A glutamate in the first turn of a helix marks this site on the nucleotide pyrophosphohydrolase from Lactobacillaceae. Leucine and methionine follow it along that helix, an aspartate-bearing loop precedes it, and the N-terminal helix completes the surface. The binder is an antibody Fv, and a script chooses the edits. All structures and binding effects here are computed, not measured.

Target: MDNEIIKKLIEFRDEREWSKYHTLKNLAISVNLEASEILEFFQWKDDLENDEKEQISEEIADTLIYLLYMCEKLDVNPNEIILNKIMKNKQRKWEKLENDERCNN

Starting design: VH: QVQLQQSGPELVRPGASVKMSCKASGYTFTVAAMHWVKQRPGQALEWIGMILLQVPFSTLNQKFRGKATLNVDKSSNTAYMQLSSLTSEDSAVYYCARFSLKSAYWGQGTTLTVSS VL: DIQMTQSPASLSASVGETVTITCRASENIYSDLTWYQQKQGKSPQLLVYNADNLAEGVPSRFSGSGSGTQFSLKINSLQPEDFGGYFCQHDHNFRYTFGGGTKLEVK

A model of the two together, with the target as the first chain:
Amino acid sequence: MDNEIIKKLIEFRDEREWSKYHTLKNLAISVNLEASEILEFFQWKDDLENDEKEQISEEIADTLIYLLYMCEKLDVNPNEIILNKIMKNKQRKWEKLENDERCNN
Amino acid sequence: QVQLQQSGPELVRPGASVKMSCKASGYTFTVAAMHWVKQRPGQALEWIGMILLQVPFSTLNQKFRGKATLNVDKSSNTAYMQLSSLTSEDSAVYYCARFSLKSAYWGQGTTLTVSS
Amino acid sequence: DIQMTQSPASLSASVGETVTITCRASENIYSDLTWYQQKQGKSPQLLVYNADNLAEGVPSRFSGSGSGTQFSLKINSLQPEDFGGYFCQHDHNFRYTFGGGTKLEVK
């Protein structure tokens, strides 16, 4: 995640004096609400229609924006927490593969 | 709050190895990377590398490959750096640091003196 | 790797003066630049993040500016406690690069 994007999000929030509304609880609610709008594209169908790619991409962006505001609120770097989680997941997979190879111990 | 407590000063001979520690306390230890930085007297800061605190993943500045080895002990919330094949060029203050979006936390530094 | 060229290397000024320190990146780093103060024998202290955001507790006489490859730290109306070392920092892909530093001395 580029720090320039986070900088623009902070500037946008501050220009509108929205920082007082960005409690962690309100941001988490907003993430959930935006994610639900992604689900609406599949409420009655399994596949996107040809002209929906741009629309769903806008809802994905809204969801990401609120997640990034949560990162700012928590003072965490989104790239760092993602890297940490990826490596943690890889470690669990490697441990599982090693245990499967030795499970008849 | 986040605090980084480093091990005490080291006086060692050329050719030896040294291991220094950085103990982290506070909320963000488990999700943060620990960075290591070198500063020779009167000179600029130089990034050595970083290590993740929950899993054994690290990356080094190429200049320090073969010189520095980074490790972590998750159970004690402590990061370690070992420097090998010491020369006088390794005499410096070594910092551990944690960088977040709006904050930076630095240890007090560990002074390493390499002398014959 | 990206190189950070900081200038001047040293600067003499009097209390009450306004000074500017610059950092130049070897390639576009957008706004991903951090400024630190370091007193002799002490750990660095954060002044500015993301080029122009003042860190918590930093006096408003400090300001950062710039984007792309040119960045500045400005100190208005110098106070006695402002003398010391200053340096910039850039990070990309979990790698960190520091500027060469500026020593700000009382005239």

Numbering runs sequentially along each chain. Binder residues carry HC or LC, for heavy or light chain, and unprefixed residues are the target's. The baseline is the best design so far.

## Trial 1: Three loops at once

The model suggests that HC V31I + HC P56M + LC S31R leaves affinity lower than before, so the start remains the baseline. There, LC Ser31 hydrogen-bonds to Glu4 through both backbone and side chain and lies against Lys7. HC Val31 only grazes Glu80, Ile81 and Asn84, as HC Pro56 does Gln91. The variant cannot be placed reliably, so its contacts are unknown. Arginine may be too large and too positive beside Lys7, but the edits cannot be separated.

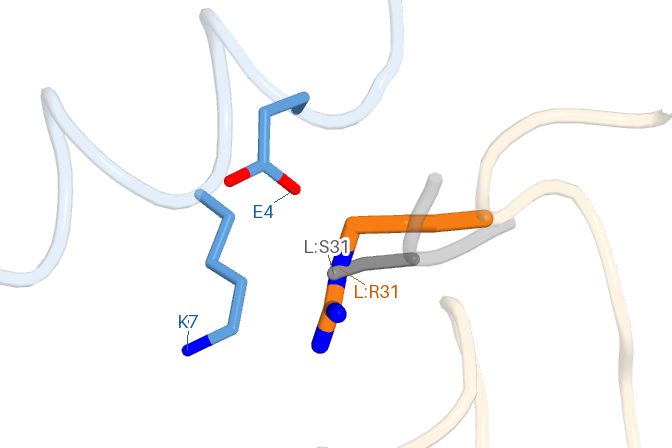
LC S31R near target Glu4 and Lys7, with the old side chain gray, the new one orange and target residues blue. Only one of the repeated predictions is pictured each time, with dashes for its possible hydrogen bonds; the text goes by what most predictions agree on, which may be fewer bonds.

## Trial 2: HC 56 and LC 31

Next to the baseline, the HC P56L + LC S31K variant is predicted to bind worse, and it is dropped. Again there is no trustworthy pose. Lysine could in principle pair with Glu4, but it gives up the serine hydroxyl and brings like charge toward Lys7. Both trials so far also remove HC Pro56, so a loosened CDR-H2 is another possible explanation.

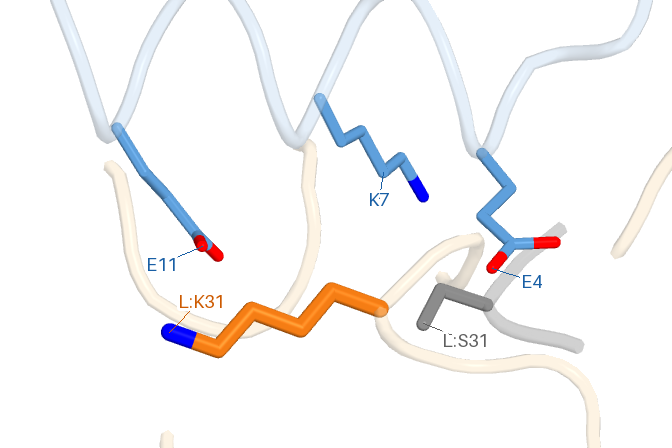
LC S31K with target Glu4, Lys7 and Glu11.

## Trial 3: HC 52 and LC 30

Given HC L52F + LC Y30W, the model expects improved binding, and both edits enter the baseline. HC Leu52 rests on Leu83 and Met87, whereas the phenylalanine spreads across Glu80, Leu83 and Asn84. HC Gln54 also gains a hydrogen bond to Lys88. LC Tyr30 sits against Glu4, but the tryptophan merely brushes Asp2 and Glu4. The broad ring lying on the helix seems the likelier source of the gain, though neither edit is tested alone.

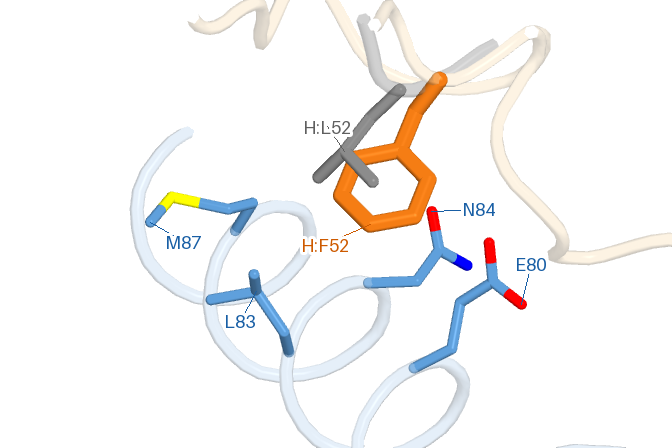
HC L52F with target Glu80, Leu83, Asn84 and Met87.

## Trial 4: HC 33

Predicted affinity after HC A33K is sharply reduced, and the alanine stays. HC Ala33 hydrogen-bonds to Glu80 through its backbone, while the lysine variant has no dependable placement. A lysine next to a glutamate looks attractive on paper. My reading is that the backbone bond needs a close approach, which a long side chain obstructs.

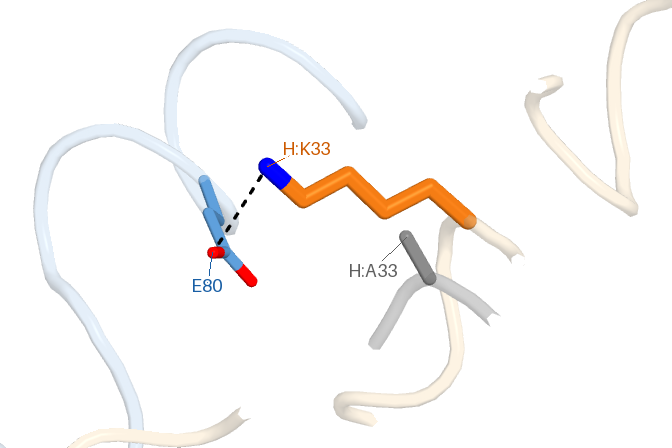
HC A33K beside target Glu80.

## Trial 5: CDR-H3 and CDR-L2

The model suggests that HC L101I + HC S103P + LC N50I leaves affinity far lower than before, and none is kept. In the baseline, HC Leu101 nestles among Ile6, Val76, Asn77 and Pro78, and both its backbone and HC Ser103 hydrogen-bond to Asp75. The backbone of LC Asn50 bonds to Lys7. The variant's pose is too uncertain to read. Proline has neither a hydroxyl nor an amide hydrogen, and isoleucine branches close to the backbone, so the grip on Asp75 plausibly suffers, though no single edit can be blamed.

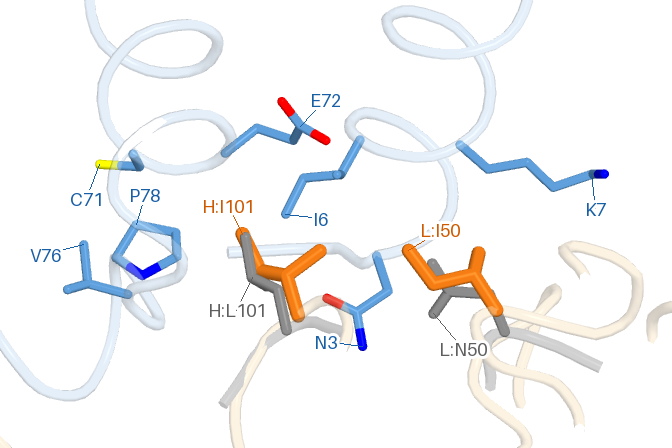
HC L101I and LC N50I with target Asn3, Ile6, Lys7, Cys71, Glu72, Val76 and Pro78.

## Trial 6: HC 29

The HC F29K variant is predicted to bind about as well as the baseline, and it is not adopted. HC Phe29 touches Val76, while the lysine finds no lasting partner on the target. The bond from HC Gln54 to Lys88 disappears too. Apparently neither contact contributes much.

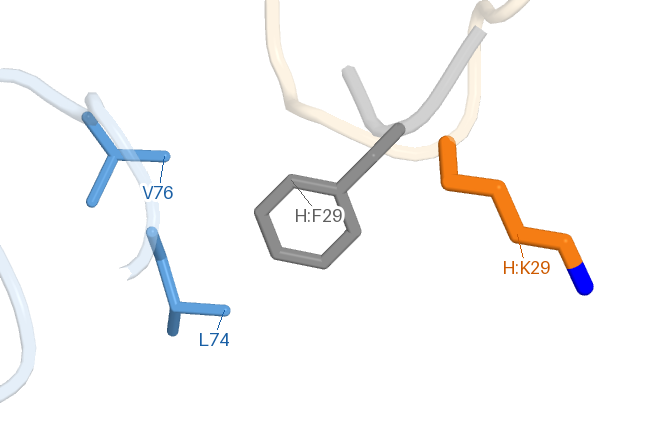
HC F29K with target Leu74 and Val76.

## Trial 7: HC 100

With HC S100A, the model expects improved binding, and the edit joins the baseline. HC Ser100 hydrogen-bonds to the backbone of Asp75, and alanine gives up that bond while staying against the residue. Next door, HC Leu101 shifts from Val76 and Asn77 toward Glu72 and Asp75, and HC Gln54 lets go of Lys88. The contacts do not clearly explain the gain. Perhaps the hydroxyl costs more to strip of water than its bond repays.

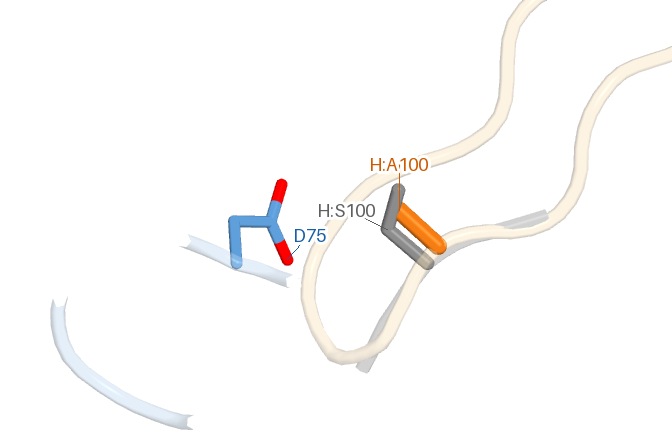
HC S100A beside target Asp75.

## Trial 8: LC 94

Computed affinity after LC F94Q is reduced, so the phenylalanine remains. Its ring covers Asn79, Glu80 and Leu83, whereas glutamine keeps only a glancing contact with Asn79. HC Pro56 also loses touch with Gln91. A flexible, polar side chain is probably a poor substitute for a flat surface that shields Leu83 from water.

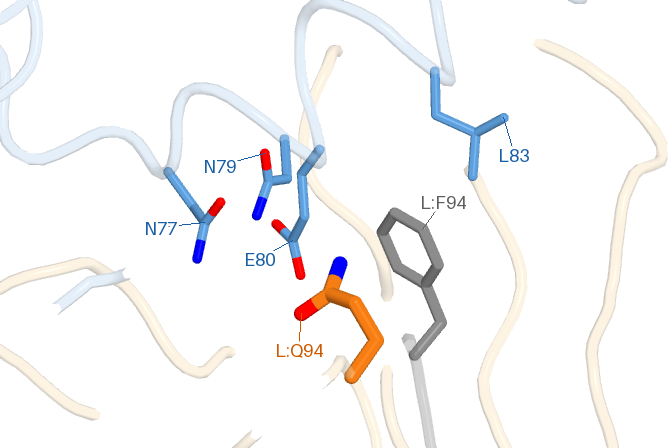
LC F94Q with target Asn77, Asn79, Glu80 and Leu83.

## Trial 9: CDR-H2 and CDR-L1

The model suggests that HC V55M + LC S31A + LC D32L leaves affinity lower than before, and the set is discarded. HC Met55 keeps the valine's contacts with Met87 and Lys88 and reaches Gln91, which HC Pro56 leaves. LC Leu32 lies against Asn3, as the aspartate does. The clearest loss is at LC Ala31, which makes neither of the serine's hydrogen bonds to Glu4 and only skims Glu4 and Lys7. That makes it the leading suspect, without isolating it.

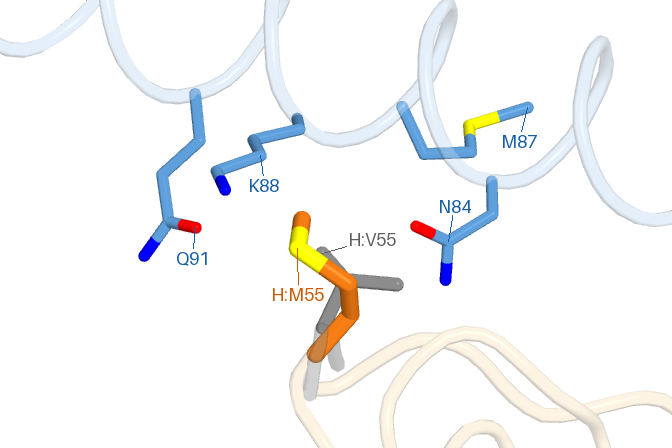
HC V55M with target Asn84, Met87, Lys88 and Gln91.

## Trial 10: HC 57

Next to the baseline, the HC F57W variant is predicted to bind about equally well, and the phenylalanine stays. Either ring lies over Leu83 and Met87, so the larger indole seems to find nothing more to cover. The contact between HC Pro56 and Gln91 is lost here without evident cost, which argues against it explaining the previous two outcomes.

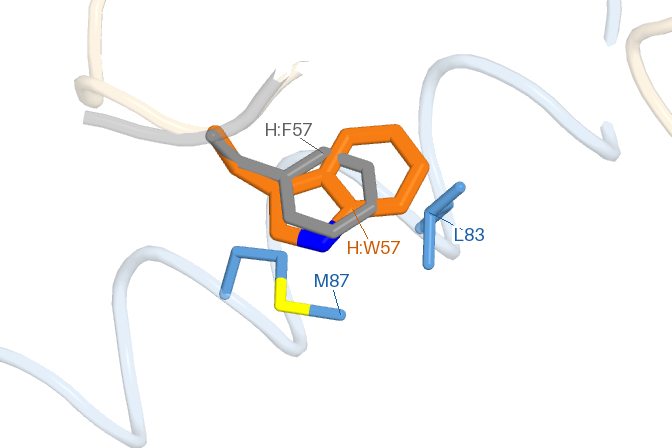
HC F57W with target Leu83 and Met87.

## Trial 11: LC 50

Given LC N50W, the model expects improved binding, and this becomes the baseline. LC Asn50 offers only a backbone hydrogen bond to Lys7. Tryptophan retains it and lays its ring along Asn3, Ile6, Lys7 and Ile10. In CDR-H3, HC Leu101 regains Val76 and Asn77, while HC Lys102 loses its bond to the Glu72 backbone and its side-on contact with Asp75. The gain probably comes from covering the isoleucines and the aliphatic stem of Lys7 on the N-terminal helix.

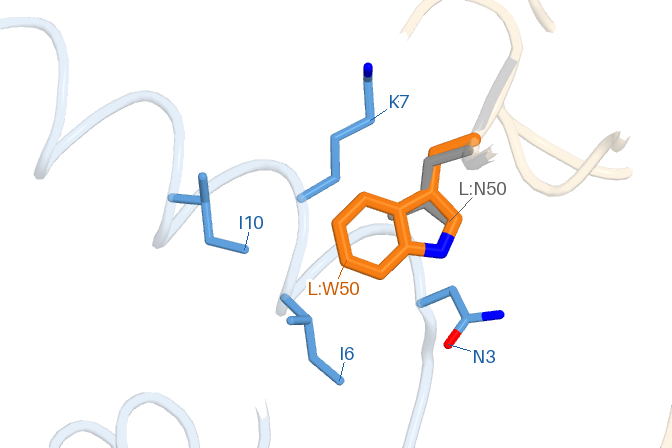
LC N50W with target Asn3, Ile6, Lys7 and Ile10.

## Trial 12: HC 33 and LC 94

Predicted affinity after HC A33I + LC F94A is reduced, and neither edit is carried forward. HC Ile33 presses against Glu80 but lacks the alanine's backbone hydrogen bond. LC Ala94 falls short of Asn79, Glu80 and Leu83, all reached by the phenylalanine. HC Phe52 also parts from Glu80, and HC Phe57 from Leu83. Either edit could be responsible, since the earlier single changes at both positions also lower predicted affinity.

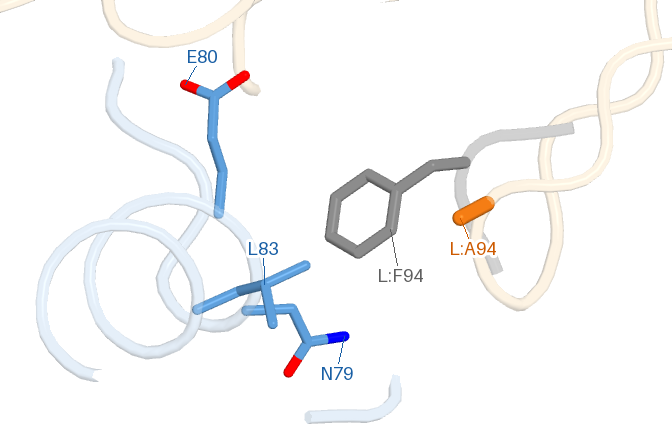
LC F94A with target Asn79, Glu80 and Leu83.

## Trial 13: Two positions in CDR-H2

The model suggests that HC F52Q + HC F57D leaves affinity lower than before, so both rings are retained. HC Gln52 only brushes Glu80 and Asn84, and HC Asp57 holds on to Met87 alone. Neither now covers Leu83, and a baseline salt bridge from HC Arg98 to Glu80 is lost as well. Polar groups appear ill suited to this hydrophobic stretch of helix, though the share of each edit is unknown.

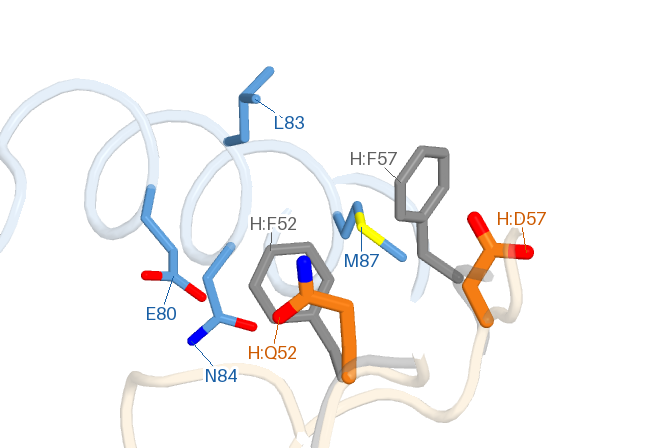
HC F52Q and HC F57D with target Glu80, Leu83, Asn84 and Met87.

## Trial 14: HC 32, HC 57 and LC 30

The HC A32L + HC F57Y + LC W30F variant is predicted to bind better than the baseline, and replaces it. Where HC Ala32 hardly reaches Glu80, leucine settles against Glu80, Ile81 and Asn84. HC Tyr57 covers Leu83 and Met87 as before, and LC Phe30 sits more closely on Glu4 than the tryptophan does. Elsewhere, HC Val55 picks up Asn84 and LC Trp50 loses Ile10. The leucine adds the most obvious new contact, but the credit cannot be assigned.

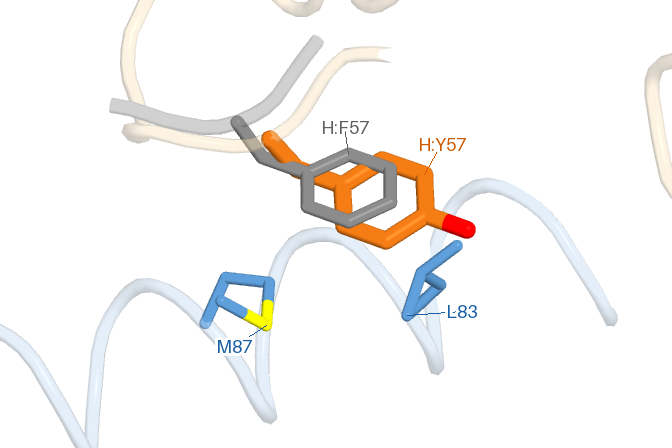
HC F57Y with target Leu83 and Met87.

## Trial 15: HC 57 again

With HC Y57F, the model expects essentially unaltered binding, and the tyrosine stays. Phenylalanine keeps Leu83, although it no longer engages Met87. The hydroxyl thus seems dispensable, which points to HC A32L, LC W30F or both as the source of the previous gain.

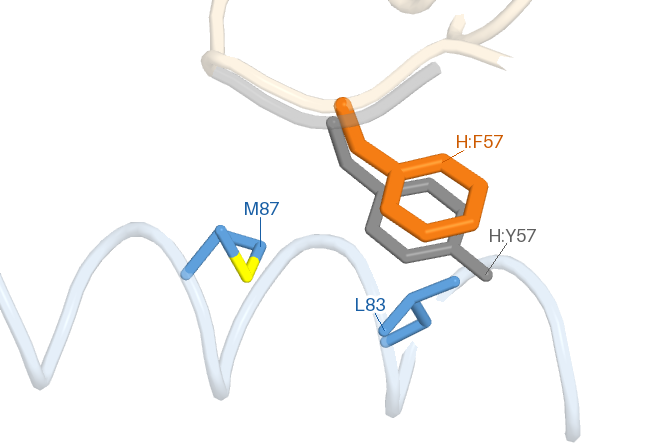
HC Y57F with target Leu83 and Met87.

## The final design

The best design is that of trial 14, predicted to bind far better than the start, with a confidently modelled interface. Relative to the start it carries HC A32L + HC L52F + HC F57Y + HC S100A + LC Y30F + LC N50W.

Final design: VH: QVQLQQSGPELVRPGASVKMSCKASGYTFTVLAMHWVKQRPGQALEWIGMIFLQVPYSTLNQKFRGKATLNVDKSSNTAYMQLSSLTSEDSAVYYCARFALKSAYWGQGTTLTVSS VL: DIQMTQSPASLSASVGETVTITCRASENIFSDLTWYQQKQGKSPQLLVYWADNLAEGVPSRFSGSGSGTQFSLKINSLQPEDFGGYFCQHDHNFRYTFGGGTKLEVK

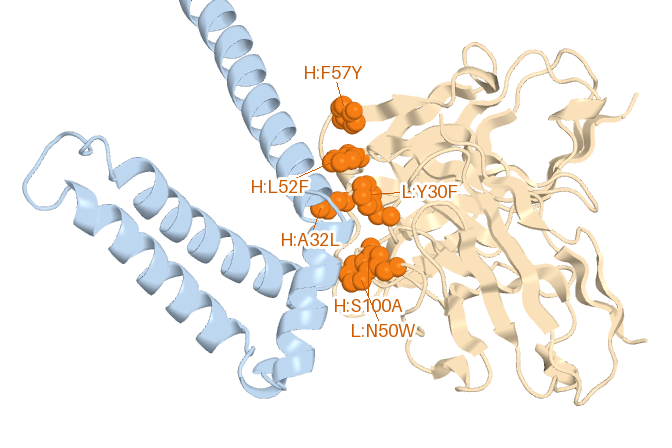
The whole final complex, target pale blue and binder pale orange, with side chains that differ from the start as orange spheres.

## What this target wants

Along the helix from Glu80 to Met87, the predictions favor hydrophobic cover: phenylalanine at HC 52 and LC 94, probably leucine at HC 32, and an aromatic at HC 57, where phenylalanine, tyrosine and tryptophan fare alike. Glu80 itself is held by the HC Arg98 salt bridge and the backbone of HC Ala33, a position best kept small.

At the Asp75 loop, they favor alanine at HC 100 and keeping HC Leu101, HC Lys102 and HC Ser103, which all hydrogen-bond to Asp75, with the lysine also pairing with Glu72. On the N-terminal helix, they favor tryptophan at LC 50, with LC Ser31 and LC Phe30 against Glu4, and LC Asp52 and LC Asn53 meeting Lys7.

The changes to avoid are bulk at HC 33 and polar or tiny replacements for the rings around Leu83. On evidence from combined edits only, the predictions also discourage replacing LC Ser31 or HC Pro56, or putting proline at HC 103.